# Nanobody substitutions at the interface with a prefoldin subunit

The target was a prefoldin subunit from Saccharomycetales.

Target sequence: MSEAEKQQAQEQKAQQLQAQYNNYQEALTELQSQLSTITSQVSEHNIVDKTLAEIPPEKRNGRKCFKMIGGVLVEKTVDEVIKILDEEKKQLLQTREEVEKSFVSTKKEMEQWMTKNKVKIMRQ

Starting nanobody: ELQLVESGGGLVQAGGSLTVSCAASGRPISSYLMAWSRQAPGKERELVAGINQRGGTGYADTVKGRFTISRDNAKNTLYLQMNSLKPEDTAMYYCAARRSSDIVSVDLLAYWGQGTQVTVSG

Modelled complex:
């Protein structure tokens, strides 16, 4: 094997390791972005739920809400919206738990890959 | 710091048309769910129409087919075109907003204008 061929093989291996590290970092960044978004959505649902629940019960049947469904705002009662929000929040919390598990497992996978390939992070 | 100022109200005969406007300042309305509410004497405020940040619209059953909500993001202005006006539409009309959302009611609206009076005579 020529010296030029040997150096090209080393450069290709280094590029492959860098690309895989970048793939892990991109995946972790995306999962964190998803967690941030879900957390904000849960906070919004809590605020809306609290505000609507404070409406006196005798006024709720006459109080109109609009809820976005299929690209249009649809008229709903307060109680219908509270039920929809409760179900949406349950789904958001379940999704957040799944994303958190994916983050932990991806981070472990990256750390194991780094150990196996002797990749080290240089701190700045 | 979103500020809302309504204009264009007035006296109109039944069956007539009127457009009210809401000039916004401080923040771009493209980032908000915008709404029109109204309050007739002796009644509570009621939601009339809404438009969310993506352009989805909705109307109270009492105005559906007669009123049209729209906005011009470049002018930072919200509009309500009111056609086939009835005496029952007589009210103070308020421009209102909340941050981006898929849900609105008068209880969730955080920013309010001072209102513009629409009077429909007989």
């Amino acid at each position: 094997m020529s010296e030029a061929e040997k150096q090209q093989a080393q450069e290709q291996k280094a590029q492959q390791l860098q690309a895989q590290y970048n793939n892990y970092q991109e995946a972790l960044t995306e999962l964190q972005s998803q967690l941030s978004t879900i957390t904000s959505q849960v906070s919004e649902h809590n605020i809306v739920d609290k505000t609507l629940a404070e409406i006196p019960p005798e006024k709720r049947n006459g109080r109109k809400c609009f809820k976005m469904i299929g690209g249009v705002l649809v008229e709903k009662t307060v109680d219908e919206v509270i039920k929809i929000l409760d179900e949406e929040k349950k789904q958001l919390l379940q999704t957040r738990e799944e994303v958190e598990k994916s983050f932990v497992s991806t981070k472990k996978e990256m750390e194991q890959w780094m150990t196996k390939n002797k990749v080290k992070i240089m701190r700045q | 710091e979103l500020q809302l100022v309504e204009s264009g109200g007035g006296l109109v005969q039944a069956g007539g048309s009127l457009t009210v406007s809401c000039a916004a300042s401080g923040r771009p309305i493209s980032s908000y769910l915008m709404a029109w509410s109204r309050q007739a004497p002796g009644k509570e405020r009621e939601l009339v129409a809404g438009i969310n940040q993506r352009g989805g619209t909705g109307y109270a059953d009492t105005v559906k087919g007669r009123f049209t909500i729209s906005r011009d993001n470049a002018k930072n202005t919200l509009y309500l075109q009111m056609n086939s006006l009835k005496p029952e539409d007589t009210a103070m009309y308020y421009c209102a907003a909340r941050r981006s959302s898929d849900i609105v009611s008068v209880d969730l609206l955080a920013y309010w204008g001072q209102g513009t009076q629409v009077t429909v005579s007989g």

Structures and outcomes alike were computed rather than measured, with each effect resting on a structure prediction model's score for the interface.

## CDR2 and CDR3 along the target's strands

Changing the binder's glycine 58 to alanine (numbering sequentially along each chain) gave a mutant far inferior to the start by the score. Gly58, in CDR2, had only grazed target Phe66 and Leu73, and with alanine the complex could not be modelled with confidence. Perhaps there was no room for a methyl group, or the backbone needed glycine's flexibility. The start remained the template, the design on which the next mutant was built.

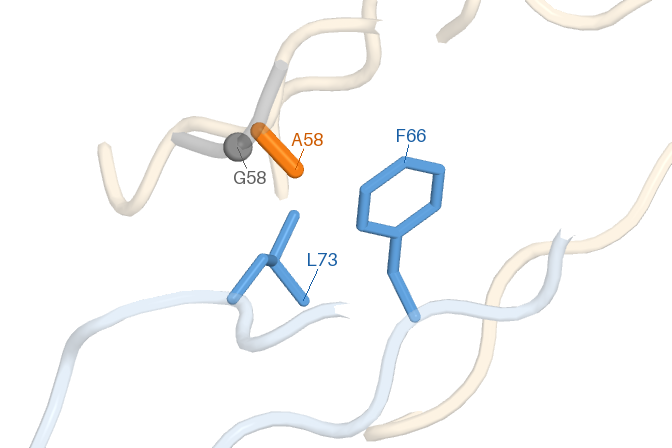
Glycine 58 to alanine, with the old side chain in gray, the new one in orange, and target Phe66 and Leu73 in blue. Each close-up shows one of several predicted models, with close polar atoms joined by dashes; the text follows the consensus of the predictions, so the two can differ.

Serine 105 to leucine, in CDR3, left the score about level. Serine had rested against target Cys65, and leucine reached target Arg63 as well. Other binder residues picked up contacts with target Lys64 and Leu73, while binder Asp107 stopped packing against Arg63. The extra contact brought no evident benefit, so serine stayed.

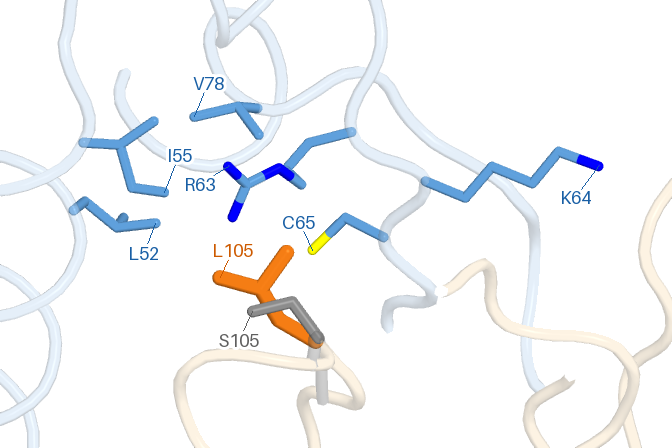
Serine 105 to leucine, near target Ile55, Arg63, Lys64 and Cys65.

With serine 101 to aspartate, also in CDR3, the mutant was superior by the score and became the template. Neither side chain did much directly: serine brushed target Glu44, and aspartate brushed target Met68. Next door, however, binder Asp102 traded its packing on Met68 for packing and a salt bridge with target Lys67. Binder Leu47 also gained target Cys65, while binder Ile103 lost target Leu85. The benefit may therefore have come indirectly, through the way the loop settled.

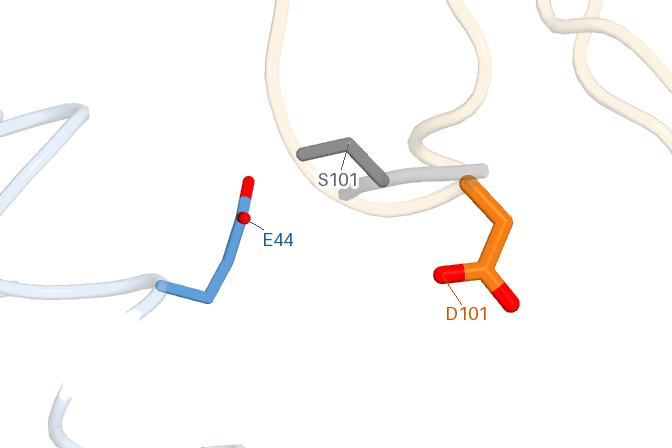
Serine 101 to aspartate, beside target Glu44.

## CDR3 against the target's helices

Glycine 56 to alanine in CDR2 came together with isoleucine 103 to valine in CDR3, and the score rated the pair superior. Gly56 had skimmed the target's strands, whereas alanine's methyl group sat against target Met68 and Val72, both suitably nonpolar partners. The shorter Val103 kept target Val48 and Lys67 but no longer reached Val81, and binder Asn52 lost its packing on Met68. Both substitutions were carried forward, though neither could be credited separately.

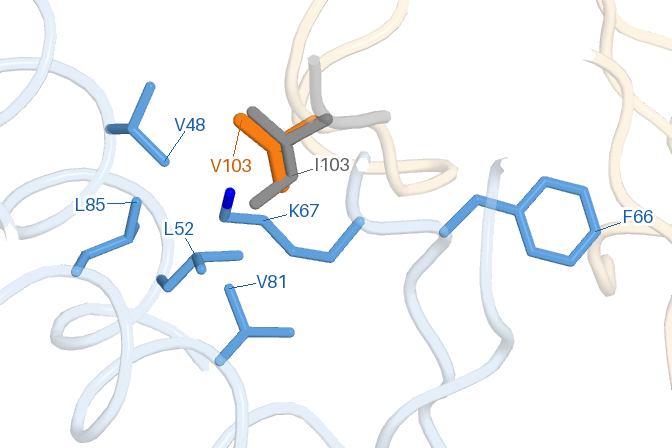
Isoleucine 103 to valine, among target Val48, Lys67, Val81 and Leu85.

Aspartate 102 to leucine proved superior by the score and joined the template. The aspartate had made a salt bridge with target Lys67 and a backbone hydrogen bond with target Met68, but it also lay near the like charge of target Glu88. Leucine instead nestled against Glu44, His45, Val48 and Leu85 on the target's helices. Binder Ser100 gained a hydrogen bond to target Glu44, and binder Val103 exchanged target Lys67 for Cys65 and Val81. Covering this partly hydrophobic patch and removing a repulsion probably outweighed the lost polar bonds.

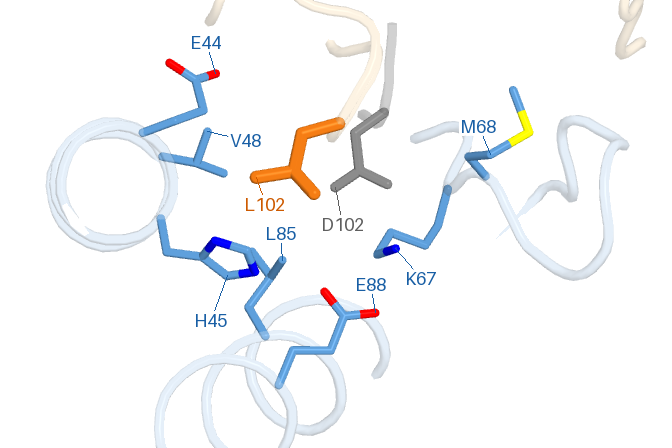
Aspartate 102 to leucine, with target Glu44, His45, Val48, Lys67, Leu85 and Glu88.

Farther along CDR3, leucine 108 to tryptophan was inferior by the score and was dropped. Leucine had lain against target Val48 and Thr51, and tryptophan added Ile47. Yet binder Arg98 lost its salt bridge with target Glu44, and binder Val103 came away from target Leu85. The large ring plausibly won its extra contact by disturbing the rest of the loop.

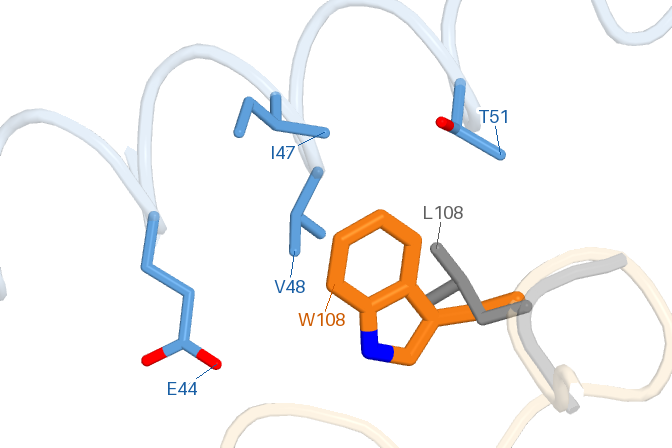
Leucine 108 to tryptophan, beside target Glu44, Ile47, Val48 and Thr51.

## The Leu73 strand and the surface around target Glu44

The score hardly moved for threonine 57 to serine, in CDR2. Both residues made the same main-chain hydrogen bond with target Leu73. Such a bond does not involve the side chain, which may be why threonine's methyl group was dispensable. The template kept Thr57.

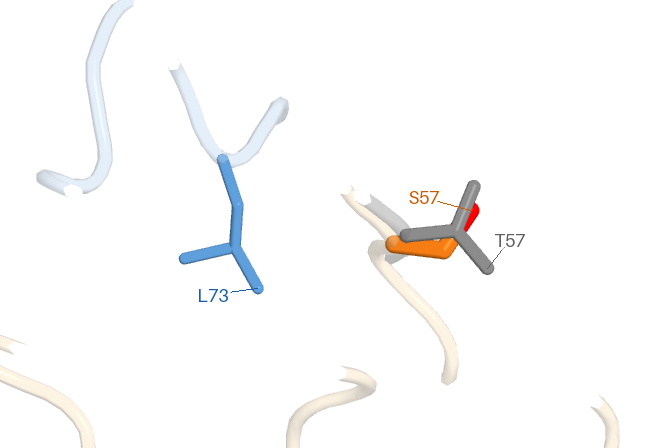
Threonine 57 to serine, next to target Leu73.

A mutant combining asparagine 52 to threonine in CDR2 with arginine 98 to glutamine in CDR3 was on a par with the template by the score, and was not adopted. Binder position 52 switched its packing from target Met68 to Leu73, and binder Thr57 lost its backbone bond there. Gln98 found no lasting partner in place of arginine's salt bridge with target Glu44. Meanwhile, target Met68 gained packing from binder Asp101 and a backbone bond from binder Leu102, although Asp101 also approached the like-charged target Glu44. Either the salt bridge mattered little or the gains offset the losses.

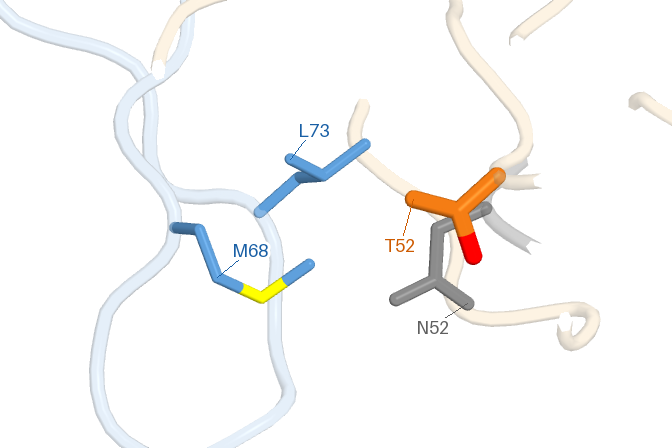
Asparagine 52 to threonine, with target Met68 and Leu73.

Leucine 102 to tryptophan made a design that was inferior by the score. Tryptophan retained leucine's helical partners, reached target Lys67 and formed a backbone hydrogen bond with target Met68. Its neighbor, binder Val103, gained Lys67 but lost target Cys65, Val81 and Leu85. Bulk again seemed to come at another residue's expense, and Leu102 stayed.

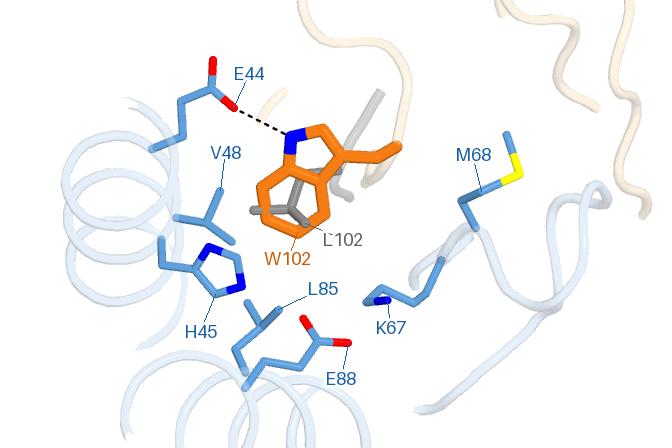
Leucine 102 to tryptophan, among target Glu44, His45, Val48, Lys67, Met68 and Leu85.

Arginine 98 to leucine, paired with leucine 102 to proline, was far inferior by the score. Leu98 had no stable target contact, and Pro102 held target Val48 and Leu85 but not Glu44 or His45. Target Glu44 thus lost its salt bridge and its packing with these positions, along with the hydrogen bond from binder Ser100. Proline's rigid backbone may also have strained the loop, but the two effects could not be separated. Neither substitution was kept.

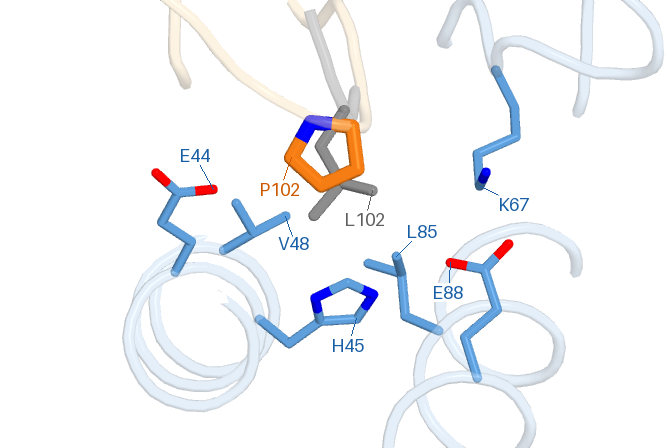
Leucine 102 to proline, with target Glu44, His45, Val48 and Leu85.

In CDR2, isoleucine 51 to leucine plus asparagine 52 to serine scored about the same as the template, which stayed as it was. Either residue at 51 only brushed target Leu73, and Ser52 touched target Met68 more lightly than asparagine had. Binder Leu33 gained Leu73, and binder Asp101 and Leu102 engaged Met68. Against that, binder Thr57 lost its backbone bond, and the binder's own framework Glu44 stopped packing on target Lys59. These rearrangements appeared to balance out.

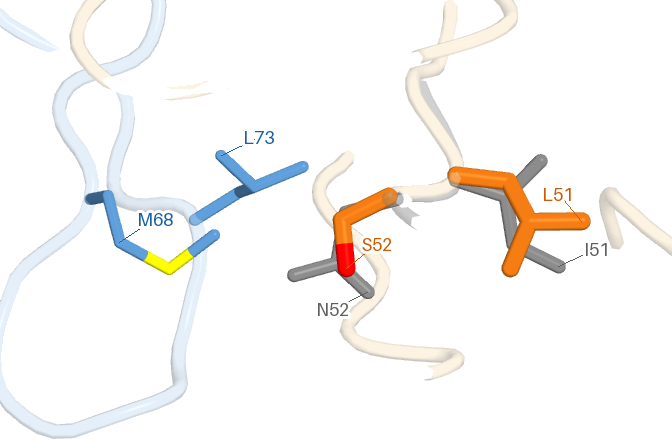
Isoleucine 51 to leucine and asparagine 52 to serine, near target Met68 and Leu73.

Serine 100 to leucine, in CDR3, came out inferior by the score and was set aside. Serine had both packed against target Glu44 and hydrogen-bonded to it, while leucine kept only the packing. A carboxylate is better served by a hydroxyl than by a hydrocarbon, which likely explained the decline, despite a new backbone bond between binder Leu102 and target Met68.

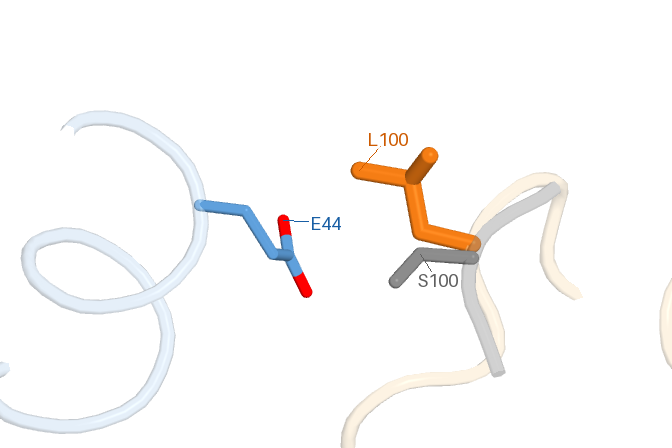
Serine 100 to leucine, beside target Glu44.

## Where the target's helices and strands meet

The mutant carrying leucine 102 to lysine and aspartate 107 to isoleucine was far inferior by the score and was discarded. In the template, Leu102 covered the helical patch, while Asp107 lay against target Ile55 and formed a salt bridge with target Arg63. The mutant had no reliable modelled placement, so its contacts could not be read. A charge on the hydrophobic patch, the missing salt bridge, or both could have been responsible.

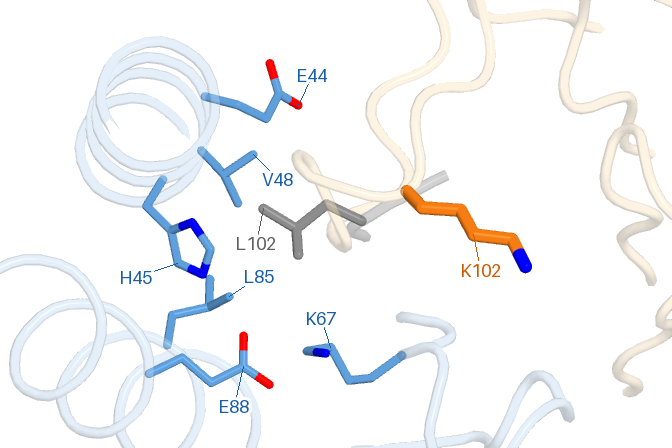
Leucine 102 to lysine, laid onto the template's pose, with target Glu44, His45, Val48, Lys67, Leu85 and Glu88.

By the score, asparagine 52 to leucine with leucine 102 to methionine was inferior, leaving the template unchanged. Binder Leu52 added target Leu73 to its Met68 contact, while binder Thr57 lost its backbone bond. Met102 kept target Glu44 and His45 and bonded to the Met68 backbone, but let go of target Val48 and Leu85. Losing those hydrophobic partners was a plausible cause, though neither substitution was tested alone.

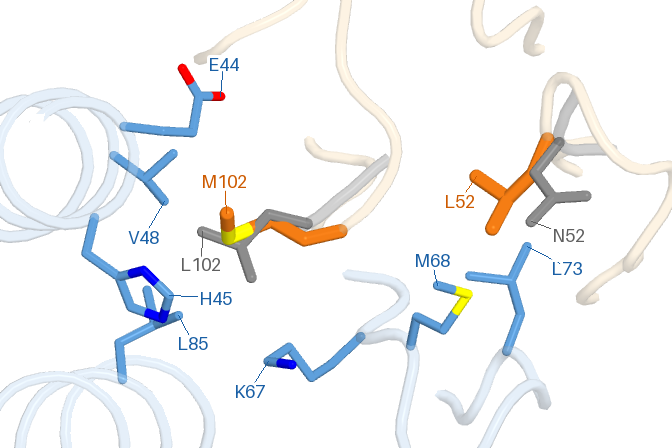
Asparagine 52 to leucine and leucine 102 to methionine, with target Glu44, His45, Val48, Met68, Leu73 and Leu85.

Valine 104 to threonine, in CDR3, was inferior by the score and was not retained. Both residues packed against target Phe66 and hydrogen-bonded to its backbone, and elsewhere contacts were only gained, so the contacts did not explain the result. Threonine resembles valine in shape, and burying its hydroxyl beside an aromatic ring may have been costly.

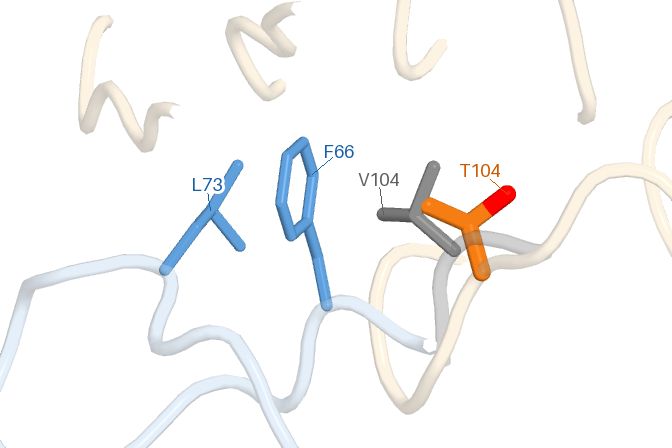
Valine 104 to threonine, beside target Phe66 and Leu73.

## The whole interface

The best design combined glycine 56 to alanine, serine 101 to aspartate, aspartate 102 to leucine and isoleucine 103 to valine. It was far superior to the start by the score, and its interface was predicted with confidence.

Final nanobody: ELQLVESGGGLVQAGGSLTVSCAASGRPISSYLMAWSRQAPGKERELVAGINQRGATGYADTVKGRFTISRDNAKNTLYLQMNSLKPEDTAMYYCAARRSDLVVSVDLLAYWGQGTQVTVSG

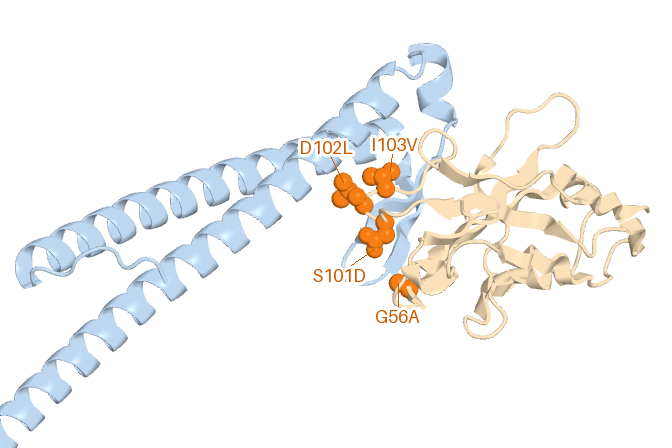
The final complex, with the target in pale blue, the binder in pale orange and the side chains that differ from the start as orange spheres.

The predictions favored a binder with medium-sized aliphatic side chains in CDR3: Leu102, Val103 and Leu108 around target Val48, and Val104 on target Phe66. Beside that core, they preferred serine to leucine at binder position 100, facing target Glu44, and aspartate to serine at 101. The modelled salt bridges joined binder Glu44 to target Lys59 and Arg63, binder Asp107 to target Arg63, and binder Arg98 to target Glu44, although none of these was tested in isolation. In CDR2, the favored design had Ala56 and Gly58, while positions 51, 52 and 57 tolerated conservative changes.

The predictions argued against enlarging binder Gly58, placing tryptophan at 102 or 108, or making 104 polar. Proline, lysine and methionine at 102 were also suspect, though each appeared only in a double mutant.